# Side-chain swaps in an antibody against AT5g54940/MBG8_21

The antibody Fv described here covers a largely helical surface of the plant protein AT5g54940/MBG8_21, where hydrophobic side chains lie among charged and polar ones. All structures and binding effects below are computed; none has been measured.

Target sequence: MVELDIQIPSAYDPFAEAKDSDAPGAKENIHIRIQQRNGKKSLTTVQGLKKEYSYERILKDLKKDFCCNGNVVQDKELGKIIQLQGDQRKKVSQFLVQTGIAKKDQIKIHGF

Starting binder: VH: QVQLVQSGAEVKKPGASVKVSCKAFGYFSTVHLMHWVRQAPGQGLEWVGWILDSLDITNYAQKFQGRVTMTRDTSISTAYMELSRLRSDDTAVYYCARARILTGALGIWGQGTMVTVSS VL: DIQMTQSPSSVSASVGDRVTIACRASESDEDFFNWYQQRPGKAPQLLIYAASTLHSGVPSRFSGSGSGTDFTLTINSLQPEDFATYYCQQSYDGTTTFGGGTKLEIK

Here is the predicted structure of the unmutated complex.
Amino acid sequence: MVELDIQIPSAYDPFAEAKDSDAPGAKENIHIRIQQRNGKKSLTTVQGLKKEYSYERILKDLKKDFCCNGNVVQDKELGKIIQLQGDQRKKVSQFLVQTGIAKKDQIKIHGF
Amino acid sequence: QVQLVQSGAEVKKPGASVKVSCKAFGYFSTVHLMHWVRQAPGQGLEWVGWILDSLDITNYAQKFQGRVTMTRDTSISTAYMELSRLRSDDTAVYYCARARILTGALGIWGQGTMVTVSS
Amino acid sequence: DIQMTQSPSSVSASVGDRVTIACRASESDEDFFNWYQQRPGKAPQLLIYAASTLHSGVPSRFSGSGSGTDFTLTINSLQPEDFATYYCQQSYDGTTTFGGGTKLEIK
């Protein structure tokens, strides 16, 4: 088991919101974001997956296919968020569409 | 090495149902989609749908929506495709095939199951 | 649904020839565009994935290219064992669409 140093709730620091161009929390939209961290690899976050899905099972699948570290965190305003080490935005978007977890037009990729 | 072994040929009358099985042998190290693809005699490949290995998510081609059901029994590493209200134009070889998620490429195919629908 | 056009529907060529097969998809992405070879009486076999990457064991005389909506498969120096039907496939939208096939006959 790989211990992740990315488990802190500050992954959704309100000051990082300056890179977001869309309102988080729009129903049915899934937001994929990148966060640059000082002295560490970037962090990809996934927010807005349907609540009836097991985020832990989805995370397990993502980690398995991407060979990366990851965690599920709880945010007061955004709900459960999947965190992945590195810039996984393209791979996550493709995985969600290819598995039917999301539709292409539901996905918003931020932070280019 | 992974192998996919399908159930034997079926002969059915119009209006019946058929359930084809696809058993996987070998170790799976990645998440995959199990696709079903058919080929009528002398015709090209036609996608029927897929089922996700890790969750019970399915996606069916529009043509088969309402007539096809794809399921899994993970305890015996077997996927199933059931097609109902059969017609003569459902006569085809039905293949199962495994795809990796991030390429969509069907790298491993079963041997095919001939389903013949005739009166 | 994504529309897929594959051409030609058949081609006759000699050993040593170069053959090019084309596919056009109404919507596609090269990462999800794949090619298959099907020999008579056999299941299809993966030939090229992600538009241009050869599957393990595929001879280097096969190559794929393309992006956007237009993709090609090229066989350089055609061999007798290349007699088969070839299919393109895309899965960009989470579904799968195959081209109509190209039957390659060797003179």

Binder residues are marked HC (heavy chain) or LC (light chain), and unmarked residues belong to the target. Numbering is sequential along each chain and follows no antibody scheme. Each design is built on, and compared with, the best so far, called the incumbent.

## 1. LC position 91

What happens on swapping LC serine 91 to tyrosine in CDR-L3?

Prediction: The modelled interaction gets weaker. The serine's backbone hydrogen-bonds to target Gln98, while the tyrosine bonds to that residue's backbone and rests against it. Elsewhere, HC Leu102 loses its packing with Phe95, as does LC Tyr92 with Lys104, suggesting that the ring's bulk unsettles its neighbours.

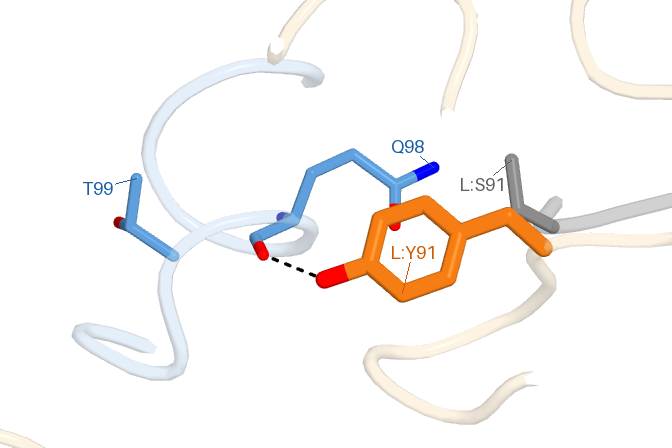
LC serine 91 to tyrosine, with the old side chain gray, the new one orange, and target Gln98 and Thr99 blue. In every panel, a dashed line is a polar contact in that particular model; the description keeps to bonds found in a majority of the models.

## 2. HC positions 52 and 55

How does the binder respond to HC leucine 52 to aspartate plus HC leucine 55 to aspartate, both in CDR-H2?

Prediction: It is expected to be a much weaker binder. The leucines lie against target Thr99 and Arg57 respectively, but the variant cannot be placed reliably. Burying carboxylates where hydrocarbon sat is probably costly, even near an arginine.

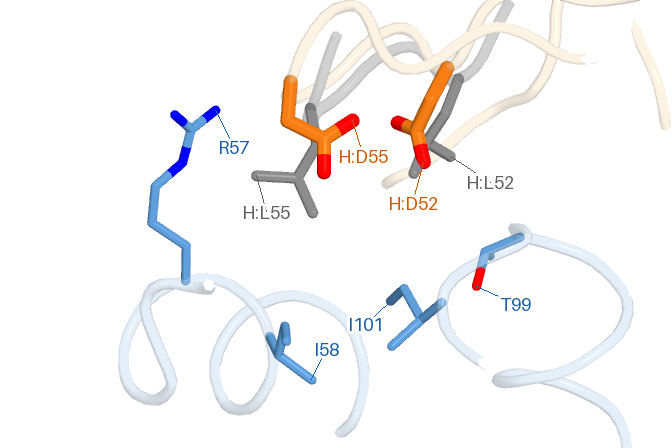
HC leucines 52 and 55 to aspartate, overlaid on the earlier pose beside target Arg57, Ile58, Thr99 and Ile101.

## 3. HC positions 55 and 102

What about HC leucine 55 to tyrosine, together with HC leucine 102 to phenylalanine in CDR-H3?

Prediction: The pair is disfavored by the calculation. HC Tyr55 keeps target Arg57, adds Ile58 and hydrogen-bonds to Asp61. HC Phe102 keeps Phe66 but trades Phe95 for Asp65. Losing that hydrophobic partner may outweigh the gains, though neither swap is tested alone.

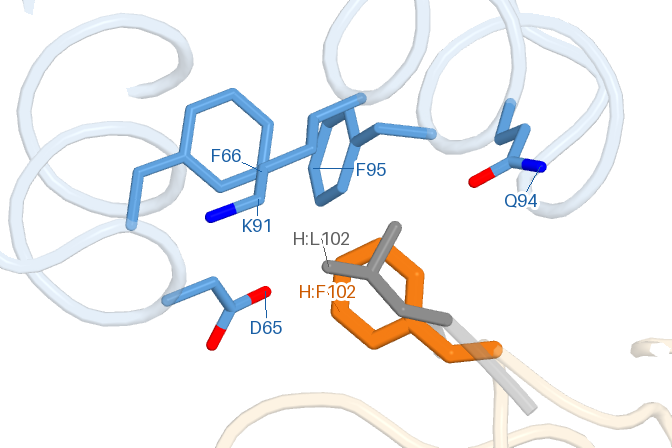
HC leucine 102 to phenylalanine among target Asp65, Phe66, Lys91, Gln94 and Phe95.

## 4. HC position 31

Does swapping HC valine 31 to methionine in CDR-H1 matter?

Prediction: Modelled binding stays about level, and the start remains the incumbent. Methionine reaches beyond target Asp61 to Arg57 and Ile58, and its backbone hydrogen bond moves from Asp65 to Asp61. Losses may offset this: HC Ser54 gives up its bond to Arg57, and HC Leu102 leaves Phe95.

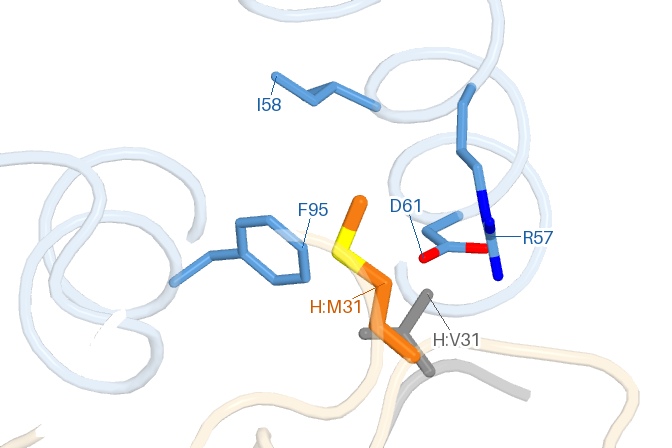
HC valine 31 to methionine near target Arg57, Ile58, Asp61 and Phe95, with the old binder overlaid on the new pose.

## 5. LC position 94

What follows from LC glycine 94 to alanine in CDR-L3?

Prediction: The swap is predicted to boost binding, and this design becomes the incumbent. Glycine only grazes target Val97 and Gln98, whereas alanine sits against Gln98 and hydrogen-bonds to it through the backbone. The methyl group may fill a small gap or steady the loop.

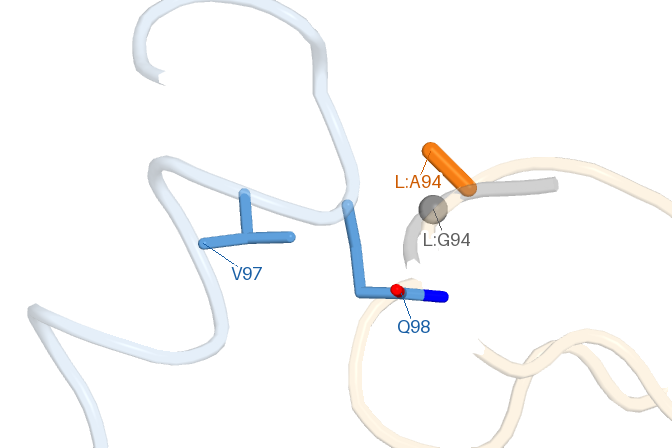
LC glycine 94 to alanine beside target Val97 and Gln98.

## 6. HC position 52

How does HC leucine 52 to serine fare?

Prediction: It is predicted to be harmful. Leucine leans on target Thr99, but the short, polar serine finds no lasting partner, and LC Ala94 also loses its backbone bond to Gln98. This position seems to need enough nonpolar bulk to reach the target.

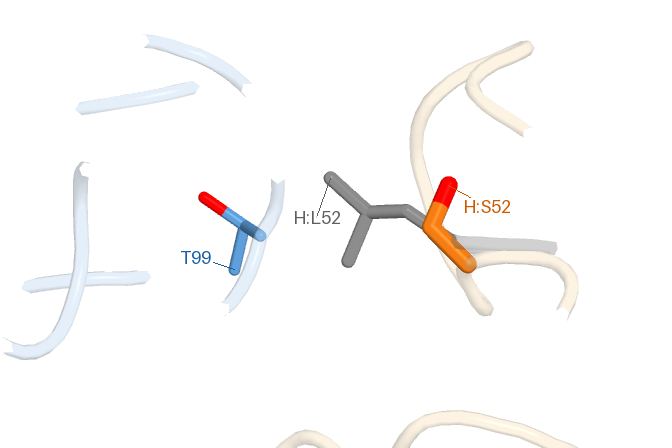
HC leucine 52 to serine beside target Thr99.

## 7. HC position 29

What does HC serine 29 to aspartate do in CDR-H1?

Prediction: The calculation shows little change, so the incumbent stays. Both side chains merely brush target Lys64. Opposite charges could attract, but no salt bridge forms, perhaps because the position lies at the interface's edge.

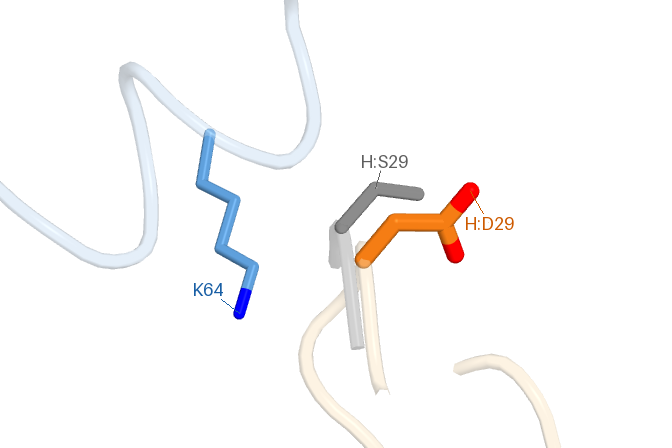
HC serine 29 to aspartate near target Lys64.

## 8. HC position 31

With LC Ala94 in place, what comes of HC valine 31 to methionine?

Prediction: Expected binding is much the same, and valine is kept. Valine contacts target Asp61 and Phe95; methionine contacts Ile58 and Asp61, with a backbone bond to the latter. HC Ser54 meanwhile loses its own bond to Asp61, so contacts appear to be exchanged without net gain.

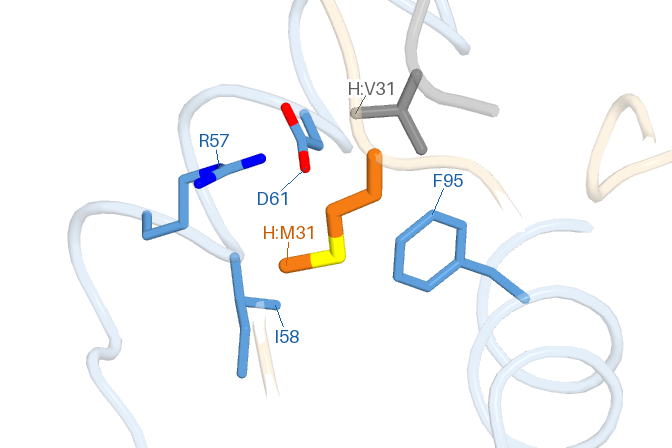
HC valine 31 to methionine among target Arg57, Ile58, Asp61 and Phe95.

## 9. HC positions 54 and 102

What if HC serine 54 to methionine, in CDR-H2, accompanies HC leucine 102 to isoleucine?

Prediction: Together they are predicted to diminish binding. Methionine replaces hydrogen bonds to target Arg57 and Asp61 with packing against Arg57 and Ile58. Isoleucine, branched nearer the backbone, meets only Asp65, where leucine reaches Phe66, Lys91, Gln94 and Phe95. Either loss could be responsible.

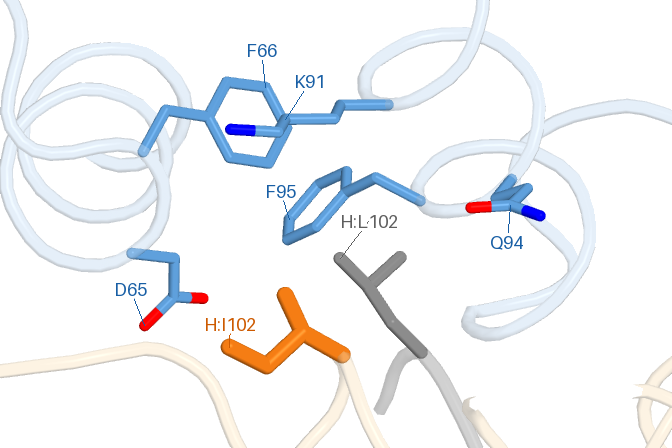
HC leucine 102 to isoleucine with target Asp65, Phe66, Lys91, Gln94 and Phe95.

## 10. HC positions 29 and 52

How do HC serine 29 to arginine and HC leucine 52 to aspartate act together?

Prediction: The modelled interaction gets far weaker. The incumbent's serine skims target Lys64 and its leucine covers Thr99, while the variant has no trustworthy bound arrangement. Arginine might repel Lys64, but suspicion falls on HC Asp52, shared with design 2, although it is never tested alone.

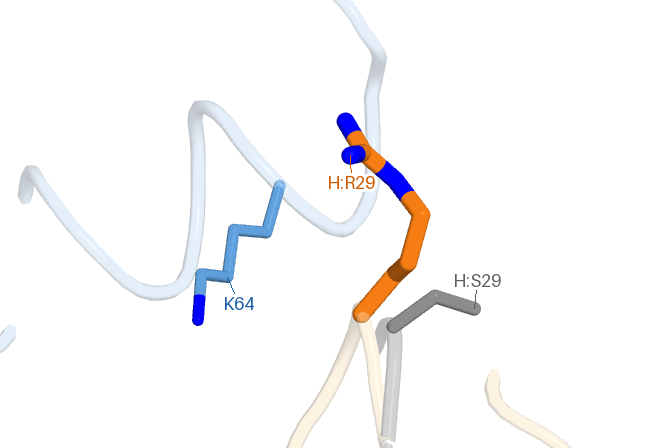
HC serine 29 to arginine near target Lys64, with the variant overlaid on the earlier pose.

## 11. HC position 28 and LC position 92

What results from HC phenylalanine 28 to threonine in CDR-H1 with LC tyrosine 92 to arginine in CDR-L3?

Prediction: This design is favored by the calculation, and both swaps carry forward. The phenylalanine has no stable target contact, and the threonine just grazes Lys64. The arginine gives up tyrosine's hydrogen bond to Lys104 and puts a like charge near it, so direct contacts do not explain the gain.

The benefit may be indirect: LC Asp93 gains a salt bridge with Lys104, while HC Leu52 and HC Leu55 gain packing with target Ile101 and Tyr53 respectively. Neither swap can take sole credit.

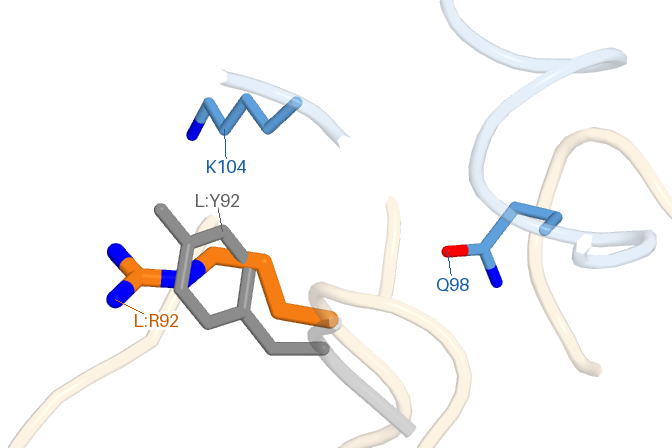
LC tyrosine 92 to arginine beside target Gln98 and Lys104.

## 12. HC position 52

What is the effect of HC leucine 52 to tyrosine?

Prediction: The design is expected to be a stronger binder and takes over as incumbent. Tyrosine preserves leucine's packing with target Thr99 and Ile101 and adds a hydrogen bond to Asp61. Nearby, HC Leu33 meets Thr99 and HC Trp50 meets Gln98. The ring plausibly supplies the nonpolar surface that serine and aspartate lack, while carrying a hydroxyl out to the carboxylate.

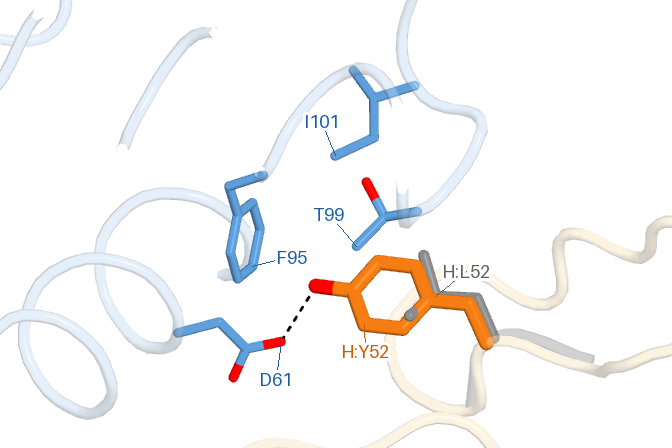
HC leucine 52 to tyrosine among target Asp61, Phe95, Thr99 and Ile101.

## 13. HC positions 30 and 102

Where does HC threonine 30 to glutamine, in CDR-H1, plus HC leucine 102 to tyrosine lead?

Prediction: The combination is predicted to be harmful. Threonine and glutamine alike scarcely reach target Lys64. Tyrosine retains Lys91 and Gln94 and hydrogen-bonds to the latter, but loses Phe66 and Phe95. That lost hydrophobic contact is the likelier cause, though the paired swaps leave it unproven.

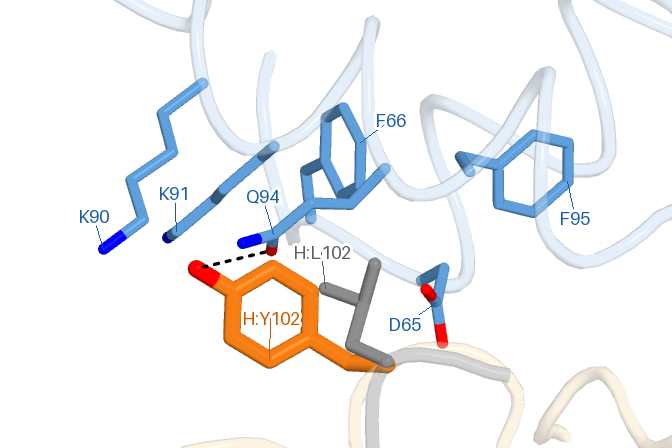
HC leucine 102 to tyrosine with target Asp65, Phe66, Lys90, Lys91, Gln94 and Phe95.

## 14. HC position 31

How is HC valine 31 to proline received?

Prediction: It is predicted to be harmless but no improvement, so valine stays. Proline keeps contact with target Asp61, Lys64 and Asp65 and drops Phe95, while HC Ser29 settles against Lys64. Its compact ring apparently does much of valine's job.

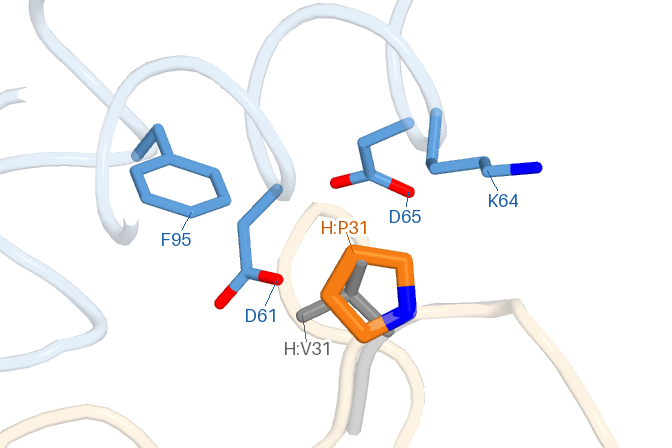
HC valine 31 to proline beside target Asp61, Lys64, Asp65 and Phe95.

## 15. HC position 31

Alongside HC Tyr52, what does HC valine 31 to methionine bring?

Prediction: Computed binding hardly moves, and the incumbent stands. Valine touches target Asp61, Lys64, Asp65 and Phe95, whereas methionine holds none steadily. Neighbouring HC His32 may compensate by resting on Asp61 and hydrogen-bonding to Asp65.

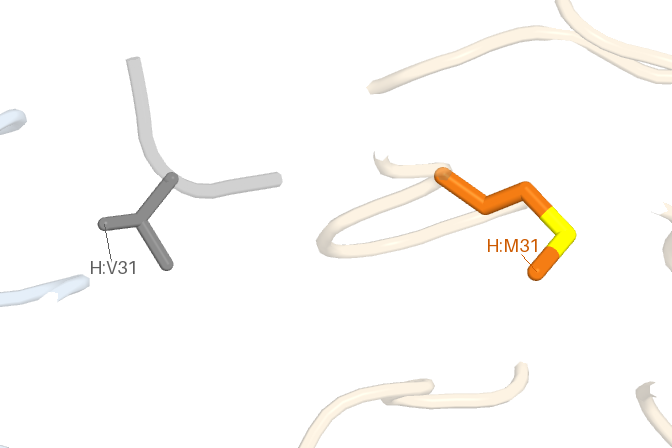
HC valine 31 to methionine, with the old binder overlaid on the new pose and no target residue near enough to draw.

## 16. LC positions 31 and 94

What happens with LC aspartate 31 to serine in CDR-L1 and LC alanine 94 to glycine?

Prediction: The modelled interaction is about as strong as before, and neither swap is adopted. Serine forfeits the salt bridge to target Lys90. Glycine loses alanine's packing with Gln98 but keeps the backbone bond, and HC Ile101 now lies against Gln98. That bond, absent with glycine before design 5, may no longer depend on the methyl group.

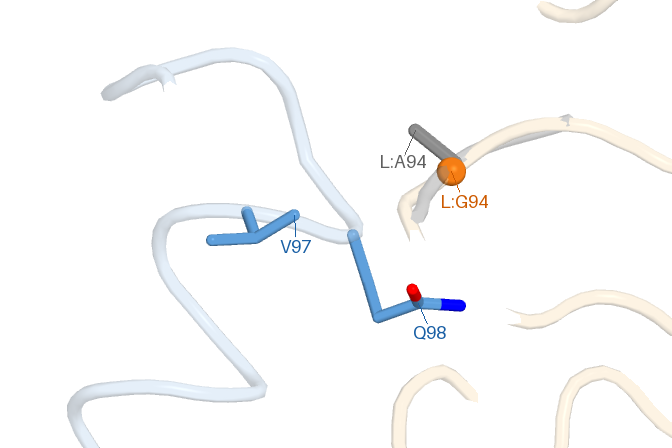
LC alanine 94 to glycine near target Val97 and Gln98.

## 17. HC position 33

How does HC leucine 33 to histidine, in CDR-H1, compare?

Prediction: The calculation rates the two about equally, so leucine remains. Histidine exchanges packing with target Thr99 for a hydrogen bond to Gln98's backbone. HC Val31 withdraws from Asp61, Lys64 and Asp65 as HC His32 and HC Tyr52 close on Asp61, changes that seem to cancel.

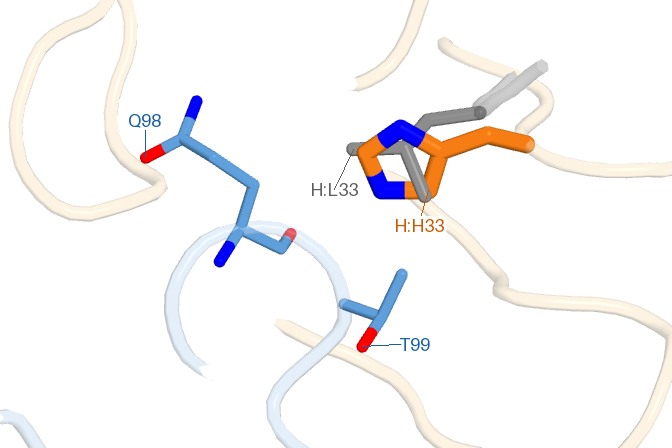
HC leucine 33 to histidine beside target Gln98 and Thr99.

## Which design comes out best?

Design 12 is expected to be a far stronger binder than the start. It carries HC phenylalanine 28 to threonine, HC leucine 52 to tyrosine, LC tyrosine 92 to arginine and LC glycine 94 to alanine, and its interface is modelled with confidence.

Final binder: VH: QVQLVQSGAEVKKPGASVKVSCKAFGYTSTVHLMHWVRQAPGQGLEWVGWIYDSLDITNYAQKFQGRVTMTRDTSISTAYMELSRLRSDDTAVYYCARARILTGALGIWGQGTMVTVSS VL: DIQMTQSPSSVSASVGDRVTIACRASESDEDFFNWYQQRPGKAPQLLIYAASTLHSGVPSRFSGSGSGTDFTLTINSLQPEDFATYYCQQSRDATTTFGGGTKLEIK

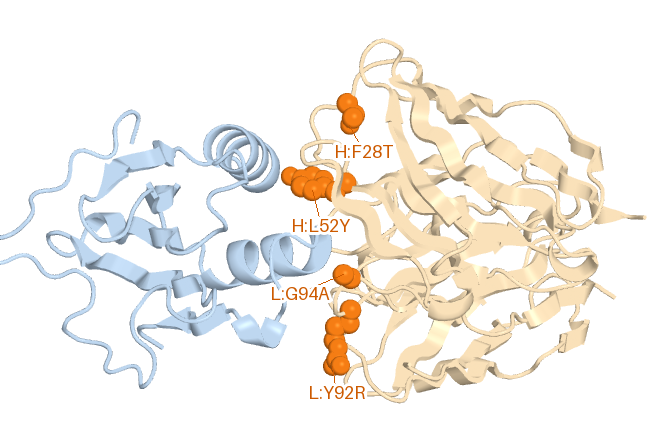
The whole final complex, with the target pale blue, the binder pale orange and side chains that differ from the start as orange spheres.

## What does this target want from a binder?

The predictions favor a hydrophobic centre edged with hydrogen bonds. At HC 52 they prefer tyrosine, which covers target Thr99 and Ile101 while bonding to Asp61. HC Trp50, HC Leu55 and HC Ile57 extend the packing across Gln98, Thr99, Tyr53 and Ile58, and small, polar HC Ser54 also bonds to Asp61. In CDR-H3, HC Ile101 meets Phe95, and leucine at HC 102 is the only residue tried there that spans Phe66 and Phe95.

On the light chain, they favor small residues, LC Ser91 and LC Ala94, whose backbones bond to target Gln98, with acidic LC Asp93 facing Lys104. CDR-H1 is more forgiving, since the single swaps at HC 29, HC 31 and HC 33 leave predicted binding about level.

The calculations argue against short polar or acidic residues at HC 52 and a bulky ring at LC 91. Less certainly, because the evidence comes from paired swaps, they discourage aspartate at HC 55 and replacing HC Ser54 or HC Leu102. An added hydrogen bond appears to help mainly when the existing packing survives.